Reading the interface between a nanobody and a DNA repair methyltransferase

The target is methylated-DNA--protein-cysteine methyltransferase, which removes alkyl groups from damaged DNA, and the binder is a 123-residue nanobody. Every structure and binding outcome here is computed rather than measured.

Target sequence: MNTYFSEMKSSLGNITLQANEQGLLGIWFETCTTKPLNLGQYDPSHPILSRAVNELNEYFSGLRTQFDLPLAATGTEFQHQVWRALVAIPYGETWTYQDLANEIGNPNAVRAVGLANGKNPLSIVVPCHRVIGKNGKLTGYAGGVERKQALLTLEAETLMKNVQ

Starting design: ELQLVESGGGLVQAGGSLTVSCAASGFTFSSFNDGWSRQAPGKERELVAMIYRRRYIAYADTVEGRFTISRDNAKNTLYLQMNSLKPEDTAMYYCVAIKDQRIRMRPYFDYYWGQGTQVTVSG

Folding the sequences together gives this model.
């Protein structure tokens, strides 16, 4: 199956997006360690990529709190369990790694959940930045802890602008 | 009945310190995302600080390092310690508690706002 990619600018640096005909395969900040070397054909007009760029621009502008995008990232069954649970974390909210382990019905798997969280190929859209340590401390993020902090601040800023 | 009551605002000289507090009744702060917002004359309401339910704390860049948000669960009270105050910090300061609705169709956020307490920094 052919793969396509495009790039977008953001307030947190450039983002690379990859898709196939079934959905998004990845969304990476420029220094992200999970970004593959072979991205496929550059095609910013590809329908899935164009839609993803539009929705991410709305997110960074504080106008979007949920995404409606087809996802096709590959992974183990366990990774998919974790990534599906991540999507359930609401905008402007945080979970601990224990909360995430409980959500997938495997409360003893906190370390494994943390590893799967760090392997998330779909930054922002699968909101692994919303998972934090038990004392409220930020731990690893594939795009860097500073970007994780900035994403959480952006979401808090958006919530605080609501006067109703 | 859910209520938020701010107190502790006032007039302070630049470089000074002030603590504002917010007492909640009818609910428990620890079950919510809680925070302080502010609005200066002619400006939009903006984030000052937020404590998430799971204890992560976010600050606006303009106050980070000078302001400290805290929560006393036993007293059900939210605090904002403001140090090194500047004239630009002059604003109405609002306490807010945000209830995340775990809704199957779409997220709903219920907002509970206090009436605000005025902080004026002179000098």
């Amino acid at each position: 199956m052919n793969t396509y990619f495009s790039e977008m600018k953001s307030s947190l640096g450039n983002i690379t997006l990859q898709a196939n005909e079934q959905g998004l395969l990845g969304i990476w900040f420029e220094t992200c360690t999970t970004k593959p070397l072979n991205l496929g054909q550059y095609d910013p007009s590809h329908p899935i990529l164009s839609r993803a760029v539009n929705e991410l621009n709305e997110y960074f502008s504080g106008l979007r709190t949920q995404f409606d995008l087809p996802l096709a990232a590959t992974g183990t069954e366990f990774q998919h369990q974790v990534w599906r649970a991540l999507v359930a974390i609401p905008y402007g909210e945080t979970w601990t790694y224990q909360d995430l382990a409980n959500e997938i019905g495997n409360p003893n798997a906190v370390r494994a959940v943390g590893l799967a969280n760090g392997k998330n190929p779909l930054s922002i859209v699968v909101p692994c930045h919303r998972v934090i340590g038990k004392n409220g401390k930020l731990t690893g993020y594939a795009g860097g802890v500073e970007r994780k902090q900035a994403l959480l601040t952006l979401e808090a800023e958006t919530l605080m602008k609501n006067v109703q | 009945e859910l209520q938020l009551v701010e107190s502790g605002g006032g007039l302070v000289q630049a470089g000074g310190s002030l603590t504002v507090s917010c007492a909640a009744s009818g609910f428990t702060f620890s079950s919510f995302n809680d925070g302080w917002s502010r609005q200066a004359p002619g400006k939009e309401r903006e984030l000052v600080a937020m404590i998430y339910r799971r204890r992560y704390i976010a600050y606006a860049d303009t106050v980070e390092g000078r302001f400290t948000i805290s929560r006393d669960n036993a007293k059900n009270t939210l605090y904002l310690q403001m140090n090194s105050l500047k004239p630009e910090d002059t604003a109405m300061y609002y306490c807010v508690a945000i209830k995340d609705q775990r809704i199957r169709m779409r997220p709903y956020f219920d907002y509970y706002w206090g009436q605000g307490t005025q902080v004026t920094v002179s000098g």

Numbering runs sequentially along each chain, with no antibody scheme. In the starting design, our first lead, the binder's CDR2 loop sets Arg53 and Arg54 against target Glu93 and Asp99, while its Tyr56 rests on target Leu138 and Leu152. Binder Leu47, Met50 and several CDR3 side chains cover a helical patch around target Leu159 and Met160.

Problem: Does predicted binding survive Y56K intact?

Solution: No, it weakens sharply, and no reliable pose emerges. Binder Tyr56 lies against target Leu138 and Leu152, a greasy surface that probably suits a ring better than a charged lysine.

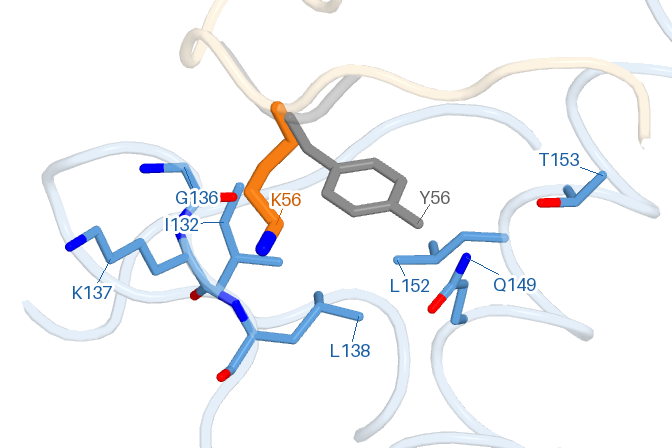
Y56K overlaid on the lead's pose, with the old side chain gray, the new one orange and target residues, including Leu138 and Leu152, blue. These views use one predicted model apiece and draw its polar contacts as dashes; the text counts only contacts that most of the models share.

Problem: Do Y56H, F109S and Y111N compromise predicted binding relative to the current lead?

Solution: Yes, severely, leaving the binder's placement uncertain. Smaller polar groups replace the rings covering target Leu138, Leu152 and Leu159. Lost hydrophobic packing is a likely cause, though the substitutions cannot be separated.

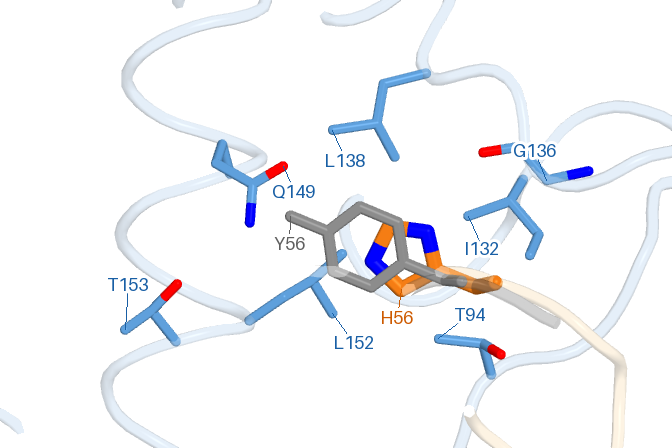
Y56H beside target Ile132, Leu138 and Leu152.

Problem: Is R53Y with P107A favorable or unfavorable for predicted binding?

Solution: Strongly unfavorable, with no dependable pose. In the lead, binder Arg53 forms a salt bridge with target Glu93, and binder Pro107 touches target Gln66. Tyrosine cannot supply that charge, but either substitution could contribute.

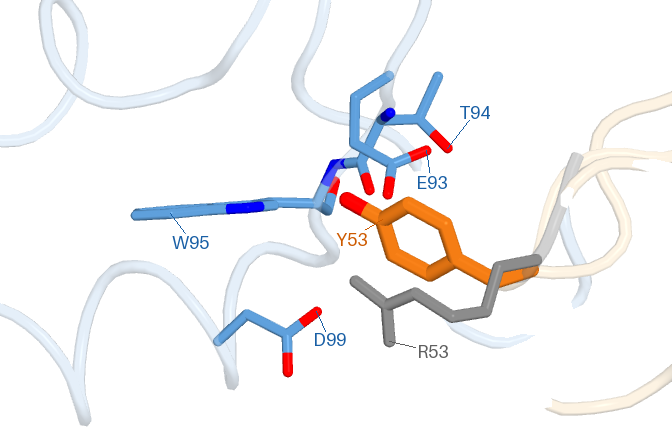
R53Y overlaid on the lead's pose near target Glu93 and Asp99.

Problem: Weaker or stronger: the binder with R54Y and Y111N?

Solution: Much weaker in the prediction, which cannot settle on a pose. The design gives up both the arginine paired with target Asp99 and a ring on target Leu159, and either loss may matter.

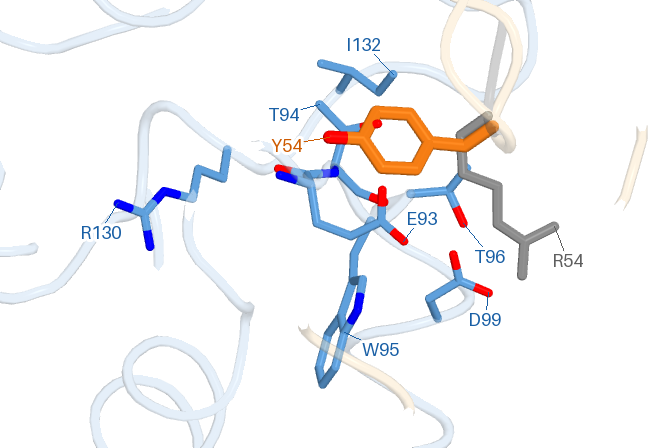
R54Y overlaid on the lead's pose near target Trp95, Thr96 and Asp99.

Problem: Does predicted binding survive M105G and P107N intact?

Solution: Yes, and it improves, so both carry forward. In CDR3, Met105 has no stable contact, whereas the Gly105 backbone hydrogen-bonds to target Gln66. Binder position 107 trades target Gln66 for Pro90, and binder Phe109 gains target Tyr91. A more flexible backbone may let the loop settle closer.

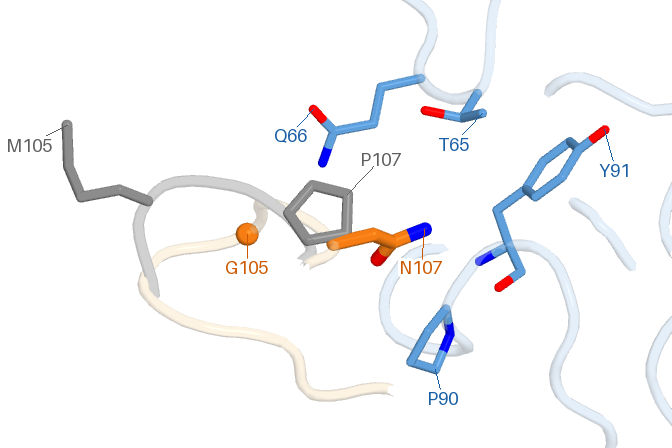
M105G and P107N beside target Gln66, Pro90 and Tyr91.

Problem: Do R53Y, R54I and D100L compromise predicted binding?

Solution: Yes, badly, and no convincing pose remains. Removing binder Asp100 should ease repulsion from target Glu93, but the design also loses both arginines facing target Glu93 and Asp99, which plausibly costs more.

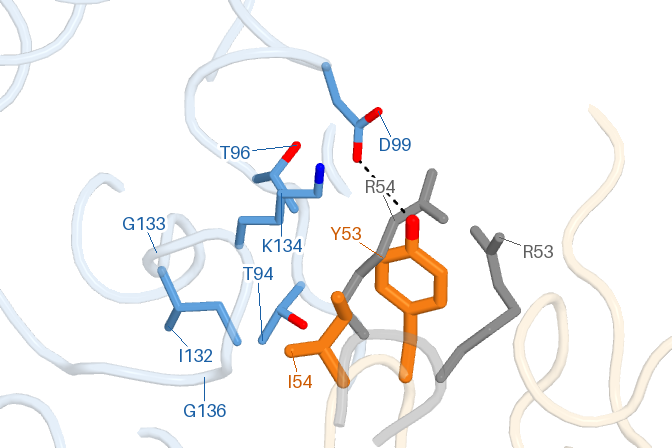
R53Y and R54I with target Thr96, Asp99 and Ile132.

Problem: Are Y59S, I98Y and G105Y together favorable or unfavorable?

Solution: Very unfavorable for predicted binding. Binder position 59 only grazes target Thr153 either way. Binder Tyr98 stays on target Leu159 and bonds to the target's Gly92 backbone, while binder Asn33 loses its bond there. Binder Tyr105 drops the bond to target Gln66. Added bulk in CDR3 may disturb the fit.

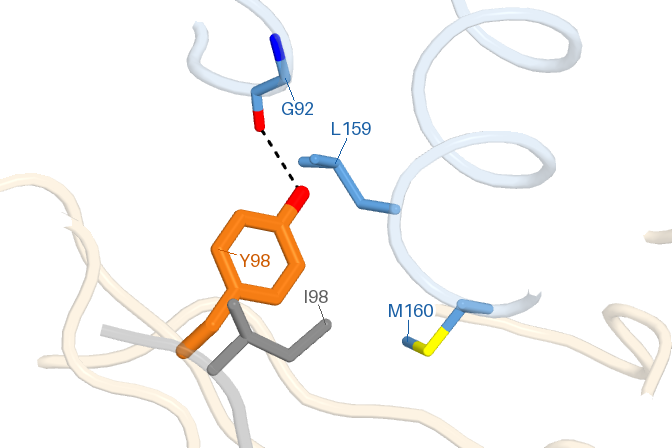
I98Y beside target Gly92, Leu159 and Met160.

Problem: Weaker or stronger: the binder with R54D?

Solution: Far weaker, as modelled, with no trustworthy pose. Binder Arg54 lies against target Thr96 and Ile132 and pairs with target Asp99. Aspartate shortens the side chain and probably turns attraction into repulsion.

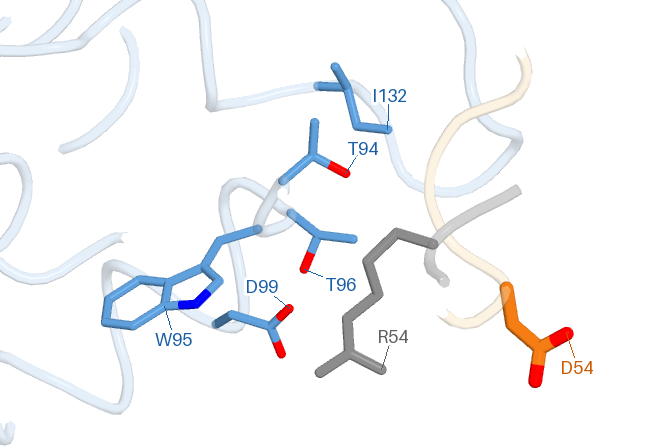
R54D with target Thr96, Asp99 and Ile132.

Problem: Does predicted binding survive Y52R, N107M and F109K intact?

Solution: No, it falls steeply, and the pose becomes uncertain. In the lead, binder Tyr52 spans the target's Gly92 loop and Ala156 helix, binder Asn107 touches target Pro90, and binder Phe109 covers target Tyr91 and Leu159. Swapping packed rings for charges is a plausible cause.

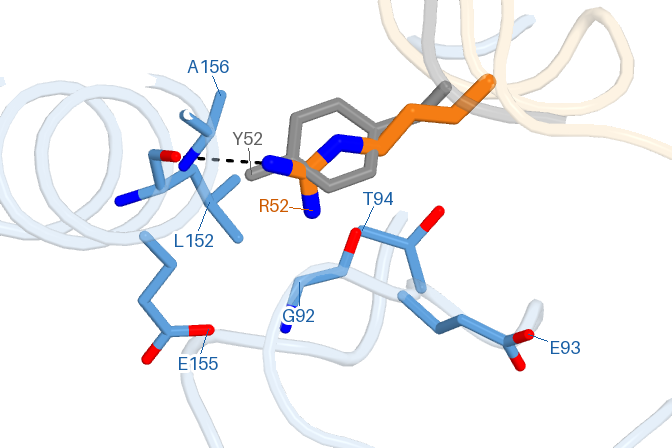
Y52R among target Gly92, Glu93, Leu152 and Ala156.

Problem: Does Y111E compromise predicted binding relative to the current lead?

Solution: Yes, heavily, leaving no clear placement. Binder Tyr111 rests on target Leu159 and Asn162 and hydrogen-bonds to the leucine's backbone. Glutamate lacks a ring and is costly to bury, which may explain the loss.

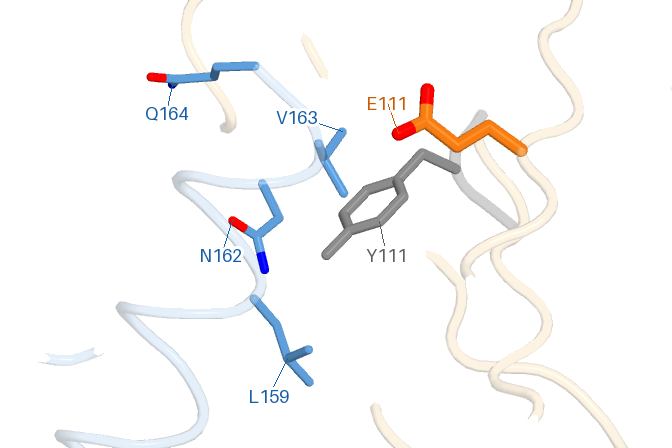
Y111E near target Leu159 and Asn162.

Problem: Is V96W with G105P favorable or unfavorable for predicted binding?

Solution: Highly unfavorable, without a reliable pose. Tryptophan may be too large where binder Val96 meets target Met160. Proline also restricts the backbone where binder Gly105 bonds to target Gln66.

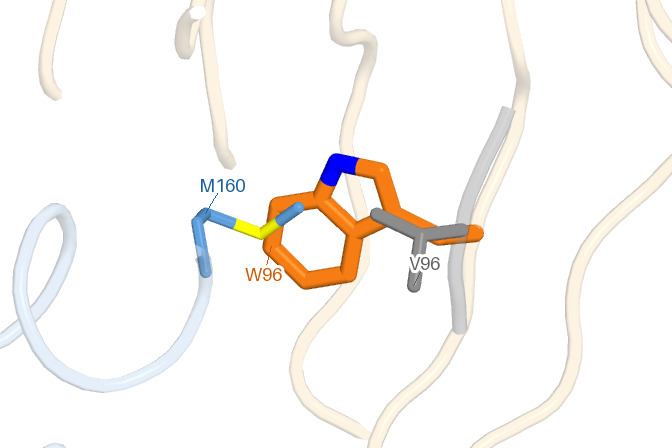
V96W beside target Met160.

Problem: Weaker or stronger: the binder with D34M, M50L and R55G?

Solution: Stronger in the prediction, and all three join the lead. Binder Leu50 keeps methionine's contacts with target Ala156 and Met160 but not Leu159. Binder Gly55 gives up a hydrogen bond to target Asn135, and CDR1 position 34 has no lasting contact either way. Binder Asn33 and Arg54 gain interactions with target Glu93, but the contacts do not clearly explain the improvement.

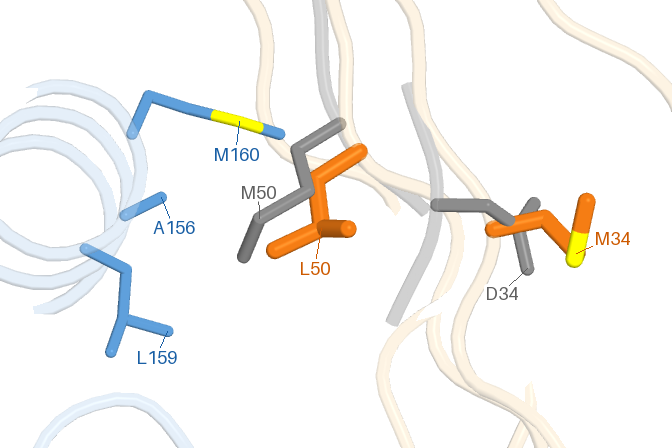
M50L and D34M with target Ala156, Leu159 and Met160.

Problem: Does predicted binding survive L50K and Y111H intact?

Solution: No, it weakens greatly, and the binder shifts. Its position 50 leaves target Ala156 and Met160, and its position 111 leaves target Leu159 and Val163. A charge on this hydrophobic patch is a reasonable suspect, though not isolated here.

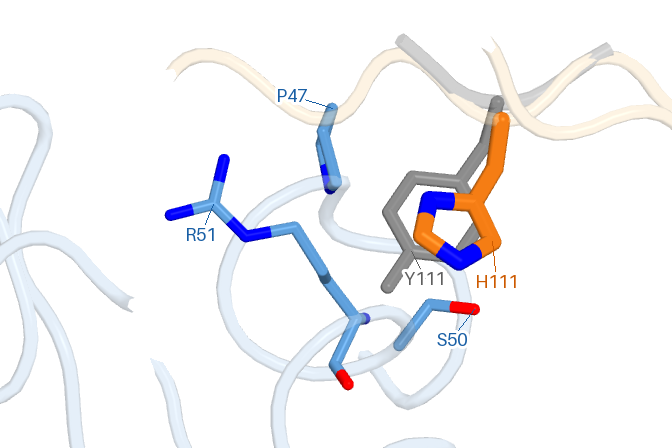
Y111H near target Pro47, Ser50 and Arg51, with the earlier binder overlaid on this design's pose.

Problem: Does D100P compromise predicted binding relative to the current lead?

Solution: No, it's an improvement, and it carries forward. Binder Asp100 sits near the like-charged target Glu93, whereas proline nestles against target Pro90, Gly92 and Glu93. Binder Arg102 also gains a bond to the backbone of target Val87. Less repulsion and better packing probably both help.

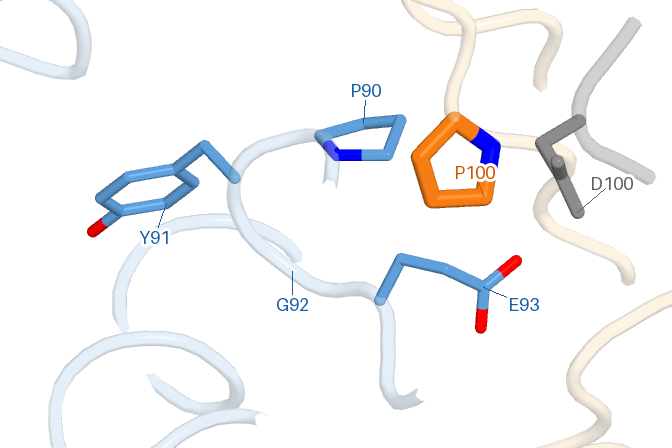
D100P beside target Pro90, Gly92 and Glu93.

Problem: Is I98L with Y111H favorable or unfavorable for predicted binding?

Solution: Neither; it looks neutral, and the lead stays. Binder Leu98 still touches target Leu159, and binder His111 keeps the hydrogen bond to that residue's backbone while losing tyrosine's packing. This points toward L50K as the earlier difficulty, although the surrounding sequence differs.

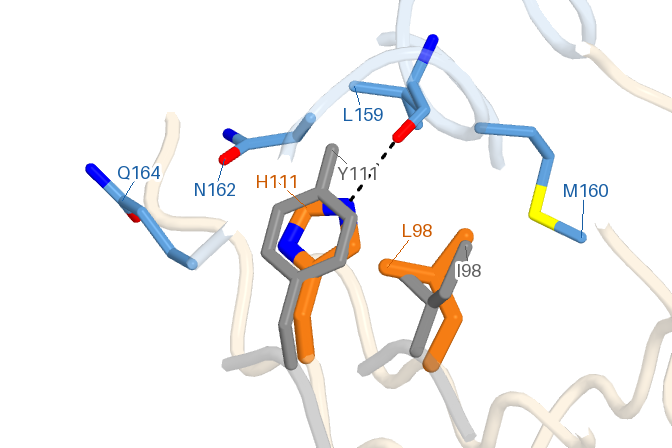
I98L and Y111H near target Leu159, Met160 and Asn162.

Problem: Weaker or stronger: the binder with R54S, G55Y and F109K?

Solution: Much weaker, as computed, and the pose moves. Binder Ser54 bonds to target Thr94 but loses the salt bridge to target Asp99, while binder Tyr55 reaches target Asn135. Binder Lys109 loses phenylalanine's hold on target Thr65, Tyr91 and Leu159. The new contacts apparently cannot compensate.

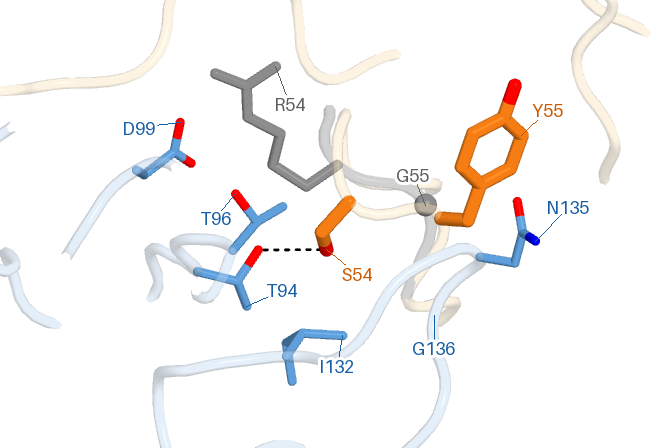
R54S and G55Y with target Thr94, Asp99 and Asn135.

Problem: Does predicted binding survive R54K intact?

Solution: Yes, essentially intact, and the lead is unchanged. Binder Lys54 keeps the contact with target Thr96 and the salt bridge to target Asp99, though a backbone bond to target Gly136 goes. Positive charge seems to be the main requirement here.

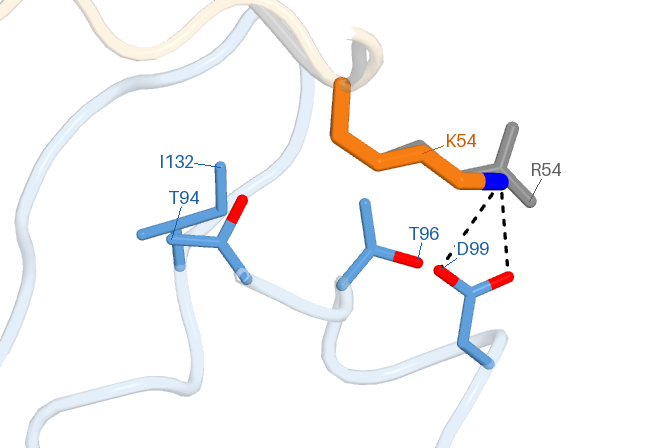
R54K beside target Thr96 and Asp99.

The best design overall carries D34M, M50L, R55G, D100P, M105G and P107N. Its predicted binding is far better than the start's, and its interface is confidently modelled.

Final design: ELQLVESGGGLVQAGGSLTVSCAASGFTFSSFNMGWSRQAPGKERELVALIYRRGYIAYADTVEGRFTISRDNAKNTLYLQMNSLKPEDTAMYYCVAIKPQRIRGRNYFDYYWGQGTQVTVSG

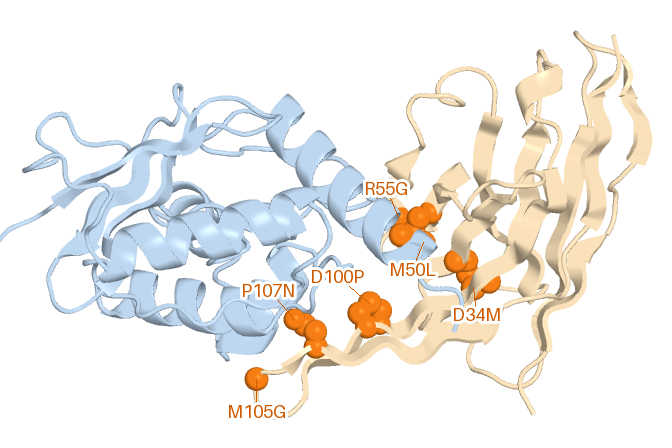
The final complex, with the target pale blue, the binder pale orange and side chains that differ from the start as orange spheres.

For this target, the predictions favor positive charge facing its Glu93 and Asp99: arginine or lysine at binder position 54 and, less directly tested, arginine at 53. They favor binder Tyr56 on target Leu138 and Leu152, and tyrosine or possibly histidine at binder position 111, bonded to the target's Leu159 backbone. Proline suits binder position 100, against the target's Pro90 loop.

Combined substitutions suggest keeping the binder's rings at 52 and 109, modest hydrophobic side chains at 50, 96 and 98 around target Leu159 and Met160, and Gly105 with Asn107 near target Gln66. The predictions disfavor acids at binder positions 54, 100 and 111, lysine against the hydrophobic patches and, more tentatively, extra bulk at 96, 98 and 105.